Side-chain replacements in an antibody against an actinomycete protein

The target is a putative transcriptional regulator from Actinomycetes: MPHRFPGSPEQPLYEIKANLFKALAHPARIRVLEILSANARATAVGEILADTELEPTLLSQHLAVLKRHRVVTAQRVGNAVYYELAHPMISELLVIARTFLADVLGAQRDQWEALERLPPLGRGE

The starting antibody Fv, numbered sequentially along each chain: VH: QVQLQQSGAELMKPGASVKISCKSTGYTFTSYRMEWIKQRPGHGLEWIGEIKPKTGYTNYNEKFKGKATFTADTSSNTAYMQLSSLTFEDSAVYYCARRSVTDPGTVLDYWGQGTSVTVSS VL: DIVMTQSPSSLSASLGGRVTITCKASQDVKDYLGWYQHRPGKGPRLLIHYADRLAPGIPSRFSGGGSGRDYSFNISNLEPEDIATYYCLQLRFGATFGGGTKLEIK

Backbone model:
């Protein structure tokens, strides 16, 4: 049996890792995570809707996937539901992906300008 | 240099509406939120709400829903707050403030000079 | 909605002395808590951010601490320009000011 992740004896660690990456593998979910990373605090669903311009039902489905895989957490405060990254390392993962794309794919002027909209390593704007 | 320049003092009658402006210079207006704060004499600071100029998203303190309305004009880098149905309790100094992300956290780092609104008969 | 309970509402202290102000949040604000100074005739000014970090240009006689729901703010070596009202502000969920603490120097 492959090595098992603590607290999940039915799944080997490489399957748990694969499921995490599957949860991230959608443009809308990457957009949501970028919004949460850039705000560096809890973000209300209404703001996520405004930023993504997704249909409310579609956004709800993507948030559910992220929450189920513990990539984000949700809390109700007053009349609003707020989402946050479950851990600051999720933001770091996004920035590593940006760095990889900048280095390996060879930045052109237009491509590099698009990448400048991503959050920097562990910092706000 | 980051600067937030607010419109001048307003003398208003009860029941009127007033629109306060906050013009931004020295930074990219659409990259930051604008916060609005009330300071009434003898009372503390109160958060009214915020606007995200890039998307127009607004978040209001429940106490000010129906009283305050935020807009932003990205072509002039100016945020606005309209106060409707003015009463004597709306007499206050009103501030705009920029909300900025720090590493880690977030702050209100730059403030306007304040706009005095006086409501009297 | 988040409630910020700031104590005391006022205090009086001597020049060169020390004061402590506290804020309690109704929910965990994860150190998204700042301390602001509002002097008479001036606009508000950031002193402390992220619970315990000194803002640029602010003297080290100002300090902050705490975590979760319970936060504190201290001024040592009080000077006359410290006459002001002080506010905590949570920025995790929207924004909420504490009720303020009016500091007088006797």

All structures and binding effects described here are predicted by computation, not measured in a laboratory.

1. We begin with heavy Tyr57Phe and light Leu91Lys. The tyrosine lies against target Gly46, Glu47 and Ala50, and the leucine's backbone hydrogen-bonds to target Arg41. The predicted effect is strongly negative. Phe57 loses Gly46, Lys91 loses the hydrogen bond, and heavy Lys52 gives up its salt bridge to target Glu47. A new positive charge near Arg41 may be unwelcome, though either replacement could be responsible.

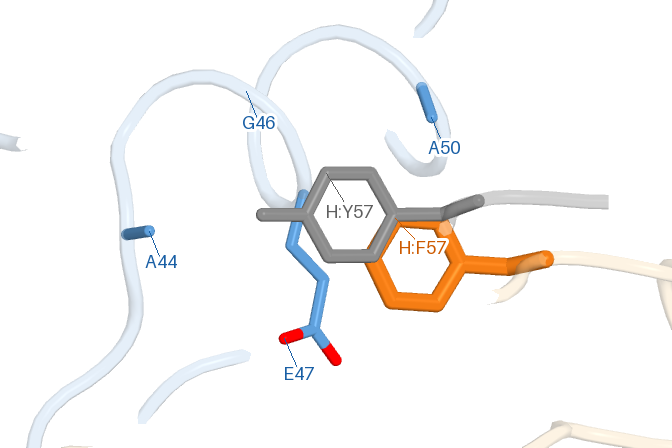
Heavy Tyr57Phe, with the old side chain gray, the new one orange, and target Ala44, Gly46, Glu47 and Ala50 blue. Only one of the repeated predictions is pictured each time, with dashes for its possible hydrogen bonds; the description keeps to bonds found in a majority of the models.

2. Next come heavy Asn59Tyr and Arg99Leu. Asn59 only grazes target Tyr82, while Arg99 presses against target Arg41, one positive charge beside another. This pair is predicted to improve binding, and the design becomes the parent. Tyr59 reaches target Ala80 and hydrogen-bonds to Tyr82, whereas Leu99 makes little contact. Relief of charge repulsion is a plausible reason, with the tyrosine's share unknown.

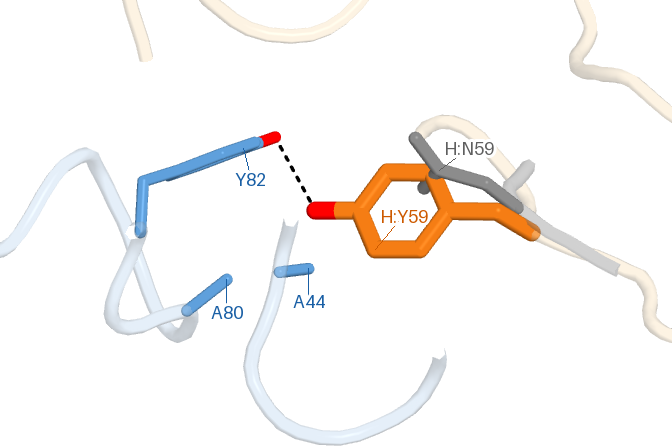
Heavy Asn59Tyr beside target Ala44, Ala80 and Tyr82.

3. Light Gly94Ala adds a methyl group where the backbone hydrogen-bonds to target Arg41. Predicted binding is essentially unchanged, so we keep the parent. The alanine's backbone bonds to target Tyr82 instead, and neighboring light Phe93 supplies a backbone bond to Arg41. The loop seems able to trade one arrangement for another.

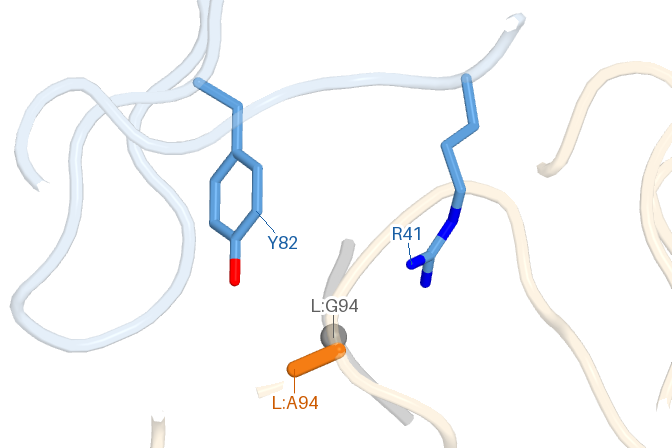
Light Gly94Ala with target Arg41 and Tyr82.

4. Now take heavy Leu99Lys alone, at a position just brushing target Arg41. The replacement is predicted to impair binding. Lys99 puts a positive charge beside Arg41 again, and several other heavy-chain contacts loosen. This supports the idea that removing Arg99 helped by removing repulsion.

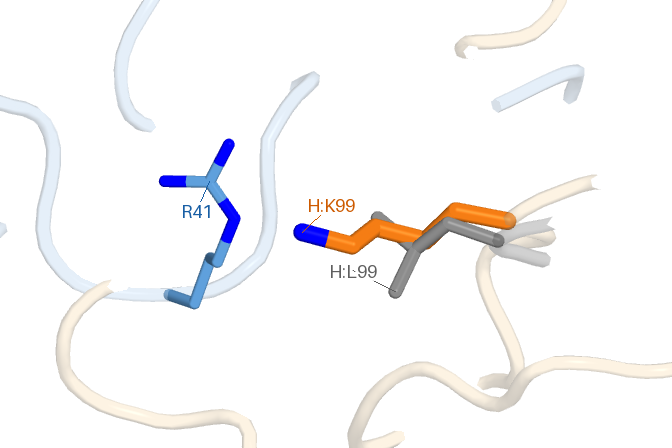
Heavy Leu99Lys near target Arg41.

5. Heavy Thr106Val exchanges a hydroxyl for a methyl at the fringe of target Asn39, Ala40 and Arg41. Here the predicted effect is positive, and we have a new parent. Val106 settles against Arg41, although a backbone bond between light Arg92 and target Ala42 disappears. An arginine has a hydrocarbon stem, and valine probably suits it better than a threonine with no steady hydrogen bond to the target.

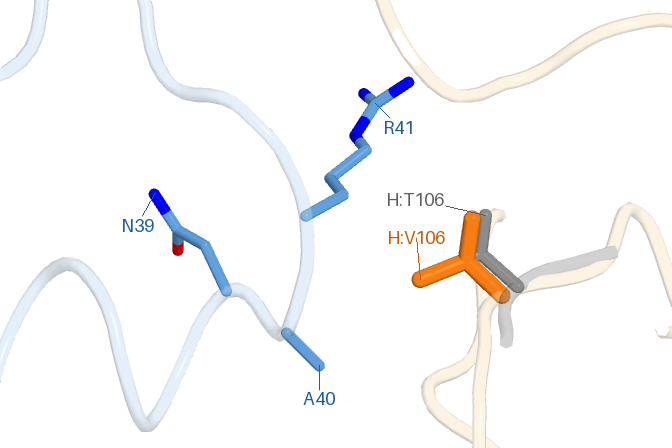
Heavy Thr106Val alongside target Asn39, Ala40 and Arg41.

6. This design combines heavy Tyr57Phe with light Phe93Ile. In the parent, Tyr57 also hydrogen-bonds to the backbone of target Glu47, and Phe93 rests on target Ala42, Gln75, Val77 and Tyr82. Together they are predicted to diminish binding. Phe57 loses that bond and its contact with target Ala50, while Ile93 keeps the same neighbors. The missing hydroxyl or a poorer fit without the ring at 93 could each explain the loss.

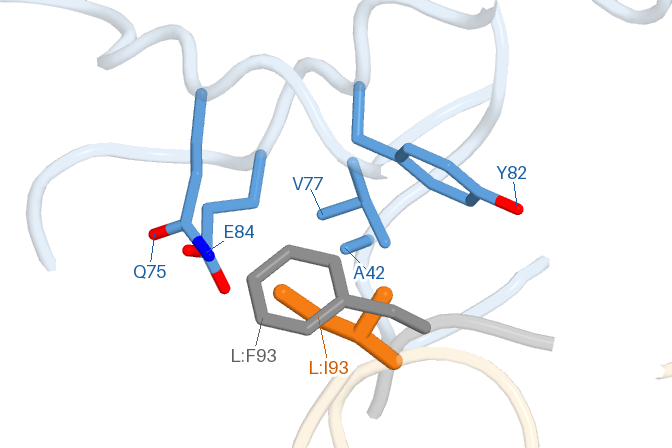
Light Phe93Ile among target Ala42, Gln75, Val77, Tyr82 and Glu84.

7. With heavy Val101Tyr, we enlarge a side chain that touches target Ala40. The predicted effect is negative. Tyrosine touches the same alanine and gains no other partner, so the contacts do not explain the result.

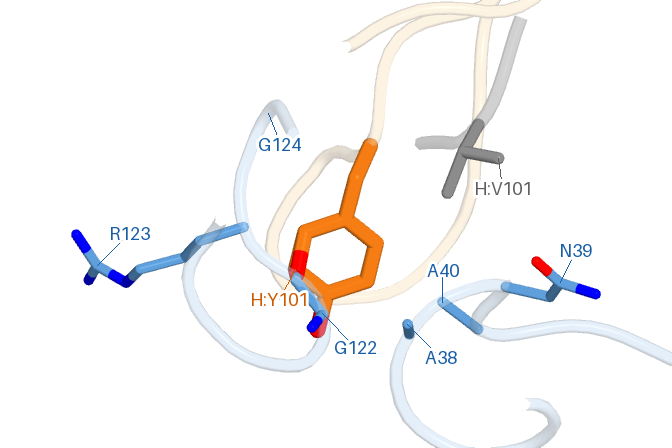
Heavy Val101Tyr with target Ala38, Asn39, Ala40, Gly122, Arg123 and Gly124.

8. Consider heavy Tyr59Phe with light Phe93Lys. Tyr59 contacts target Ala80 and Tyr82, and Phe93 covers the patch around target Val77. The design is predicted to impair binding severely. Phe59 gains target Ala44 but cannot hydrogen-bond to Tyr82. Lys93 bonds to target Gln75, while light Ile2 loses Val77. Placing a charge on this largely nonpolar patch is probably costly, though the pairing prevents firm attribution.

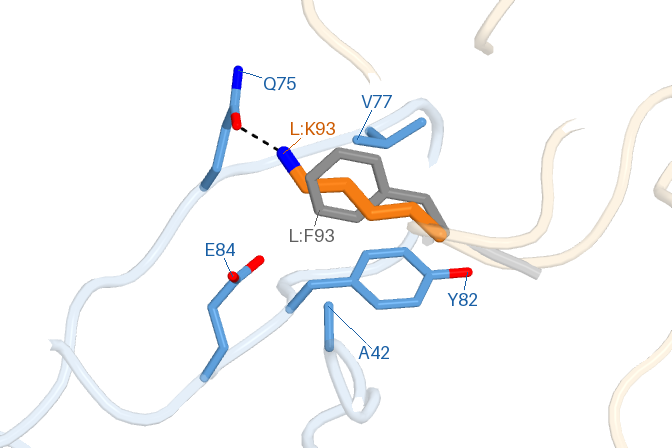
Light Phe93Lys against target Ala42, Gln75, Val77, Tyr82 and Glu84.

9. Here we make heavy Arg33Ile, Tyr59Asn and Val107Ala, plus light Lys30Arg. Arg33 bonds to target Asn39 and forms a salt bridge with Glu47, but sits close to Arg41. Tyr59 meets target Ala80 and Tyr82, Val107 has no stable target contact, and Lys30 skims target Glu84. The predicted effect is neutral, and the parent stays. Ile33 makes little contact, Asn59 still bonds to Tyr82, and Ala107 remains uninvolved. Salt bridges appear from light Arg30 to Glu84 and from heavy Glu35 to Arg41. These, with reduced repulsion, may offset the lost bonds.

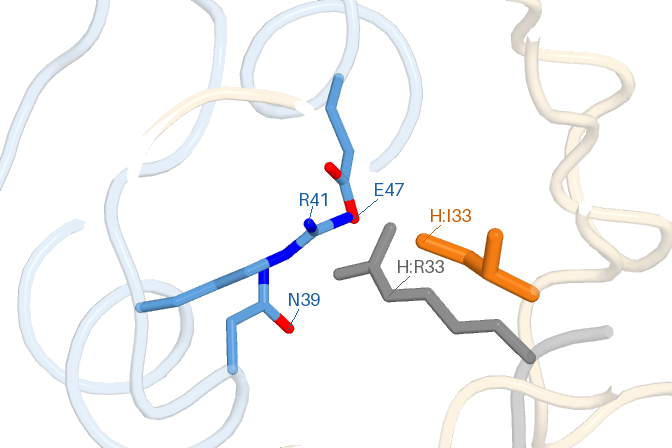
Heavy Arg33Ile near target Asn39, Arg41 and Glu47.

10. We turn to heavy Lys52Asn and light Tyr32Glu. The lysine forms salt bridges with target Glu47 and Asp51. The tyrosine lies along target Ala40 and Arg41 and hydrogen-bonds to the Ala40 backbone. The predicted effect is large and negative. Asn52 offers only a hydrogen bond to Glu47, and Glu32 loses the tyrosine's contacts while bringing a like charge near target Glu84. Both changes plausibly hurt.

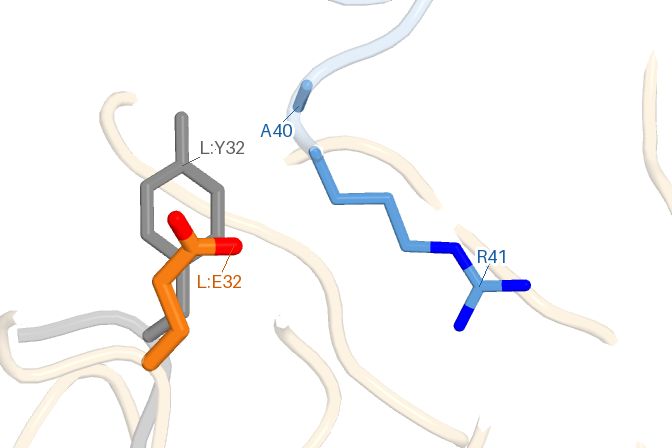
Light Tyr32Glu with target Ala40 and Arg41.

11. Now heavy Arg33Lys and Lys52His accompany light Tyr32Pro and Gly94Thr. The old heavy residues both pair with target Glu47, and the old light residues both contact target Arg41. The combination is predicted to diminish binding. Lys33 keeps its salt bridge and its repulsion from Arg41 but loses target Asn39, and Thr94 retains the backbone bond. His52 hardly reaches Glu47, and Pro32 loses contact. Heavy 52 and light 32 are again the likely trouble spots.

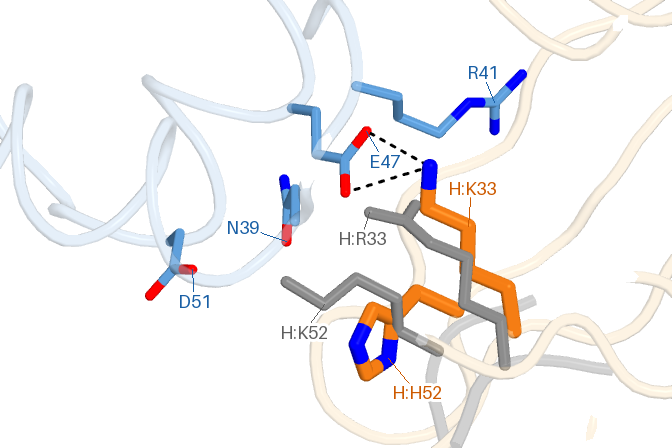
Heavy Arg33Lys and Lys52His with target Asn39, Arg41, Glu47 and Asp51.

12. Heavy Arg33Ile and Tyr59Asn return, this time with light Lys30Asn and Asp31Asn. Arg33 bonds to target Asn39 and Glu47, and Tyr59 to Tyr82. Lys30 grazes target Glu84, and Asp31 has no steady partner on the target. Predicted binding stays about level, as in design 9, and we retain the parent. Ile33 contributes little contact, Asn59 bonds to Tyr82, and neither light asparagine engages. Heavy Glu35 again pairs with target Arg41, perhaps compensating for the lost Arg33 bonds.

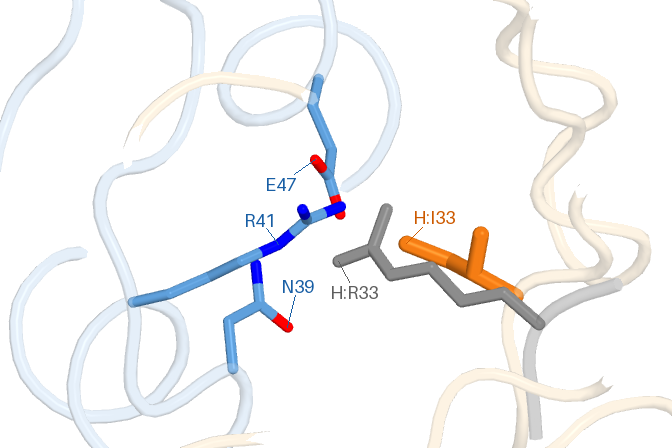
Heavy Arg33Ile beside target Asn39, Arg41 and Glu47.

13. This design has heavy Arg33His, Thr55Asn and Tyr59Asn, with light Asp31Asn. Arg33 lies between attraction to target Glu47 and repulsion from Arg41, and Thr55 just reaches target Asp51. Tyr59 contacts target Ala80 and Tyr82, while Asp31 stands clear. The set is predicted to boost binding and becomes the parent. His33 nestles against Glu47 and hydrogen-bonds to it, and Asn55 bonds to Asp51. Asn59 and Asn31 make little or no contact and were also in design 12. That points toward positions 33 and 55, where a probably neutral histidine and an amide can serve acidic partners without repelling Arg41.

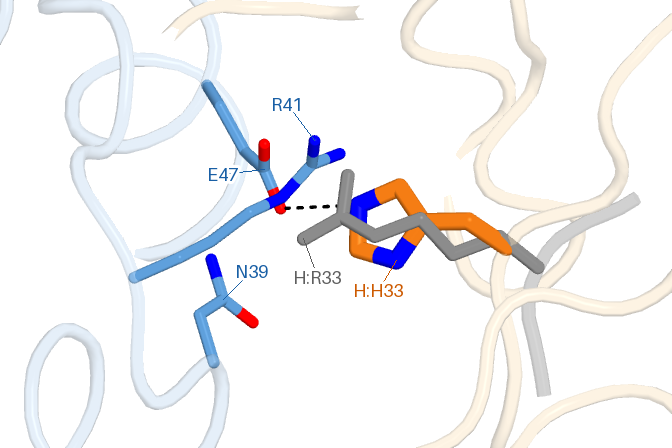
Heavy Arg33His with target Asn39, Arg41 and Glu47.

14. We next make heavy Glu35Gln and Val106Glu with light Arg92Lys and Phe93Tyr. Glu35 is marginally in touch with target Arg41, and Val106 leans on it. Arg92 pairs with target Glu84, and Phe93 covers the Val77 patch. The predicted effect is negative. Gln35 loses contact, Glu106 bonds to the target backbone at Ala40 and Arg41, Lys92 keeps the salt bridge, and Tyr93 keeps its neighbors. However, light Leu91 and Gly94 lose their backbone bonds to Arg41, which may outweigh the gains.

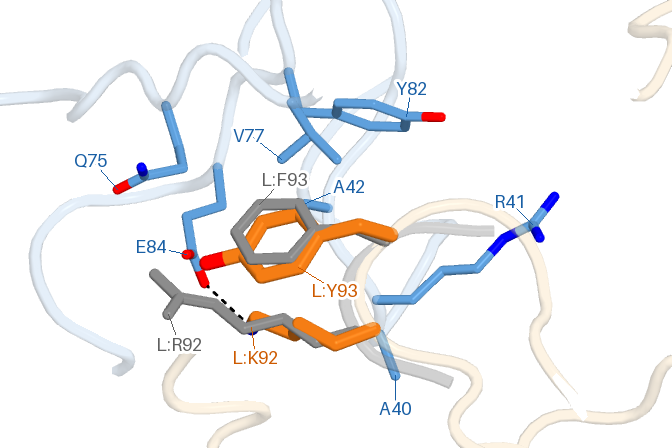
Light Phe93Tyr and Arg92Lys with target Ala40, Arg41, Ala42, Gln75, Val77, Tyr82 and Glu84.

15. Heavy Glu50His and Asn55Ile come with light Leu91Asn and Gly94Asn. Glu50 forms a salt bridge with target Arg41, Asn55 bonds to target Asp51, and both light residues hold Arg41 through their backbones. These replacements are predicted to impair binding sharply. His50 loses the salt bridge, and Ile55 meets target Ala50 and Asp51 without a hydrogen bond. Asn91 keeps its backbone bond, while Asn94 shifts to target Tyr82. Losing Glu50 is a likely cost, even though heavy Glu35 now pairs with Arg41.

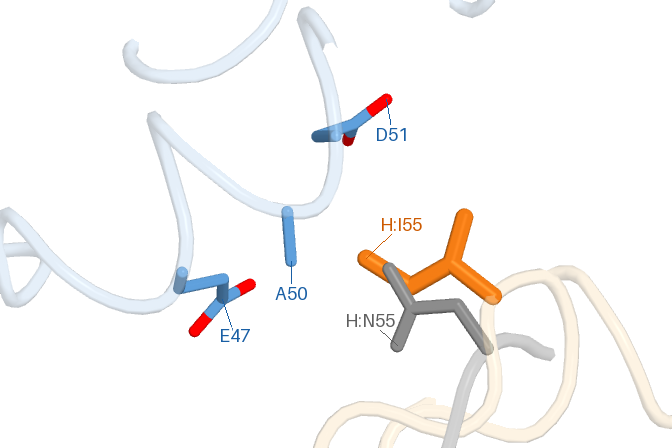
Heavy Asn55Ile next to target Glu47, Ala50 and Asp51.

The best overall is design 13, with a confidently modelled interface and predicted binding far better than the start. It carries heavy Arg33His, Thr55Asn, Arg99Leu and Thr106Val and light Asp31Asn, with heavy 59 back to asparagine.

Its sequence is: VH: QVQLQQSGAELMKPGASVKISCKSTGYTFTSYHMEWIKQRPGHGLEWIGEIKPKNGYTNYNEKFKGKATFTADTSSNTAYMQLSSLTFEDSAVYYCARLSVTDPGVVLDYWGQGTSVTVSS VL: DIVMTQSPSSLSASLGGRVTITCKASQDVKNYLGWYQHRPGKGPRLLIHYADRLAPGIPSRFSGGGSGRDYSFNISNLEPEDIATYYCLQLRFGATFGGGTKLEIK

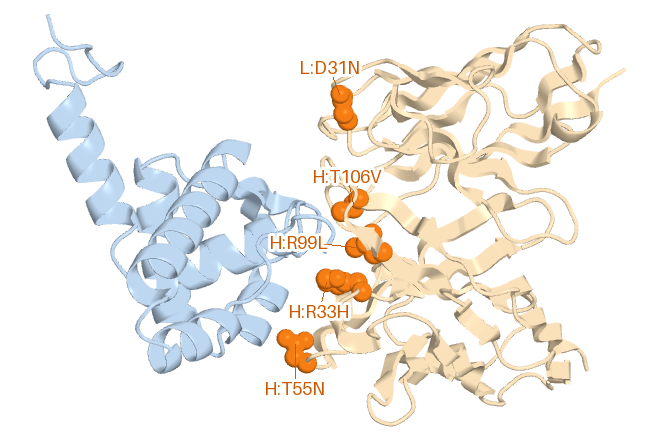
The final complex, with the target pale blue, the binder pale orange, and side chains that differ from the start as orange spheres.

So what does this target want? The predictions favor surrounding its Arg41 with an acid at heavy 50, a valine at heavy 106, a tyrosine at light 32, and backbone hydrogen bonds from light 91 and 94. Heavy 99 does better as leucine than with a positive charge, and valine is preferred to tyrosine at heavy 101.

At target Glu47 and Asp51, the predictions favor lysine at heavy 52, the hydrogen-bonding His33 and Asn55, and Tyr57 alongside. The target patch of Ala42, Gln75, Val77 and Tyr82 appears to suit light Phe93, with light Lys30 and Arg92 balancing nearby target Glu84. Many of these preferences rest on combined replacements and remain tentative. On that evidence, avoid adding positive charge near Arg41, putting charge on the Val77 patch, or giving up the salt bridges of heavy Glu50 and Lys52.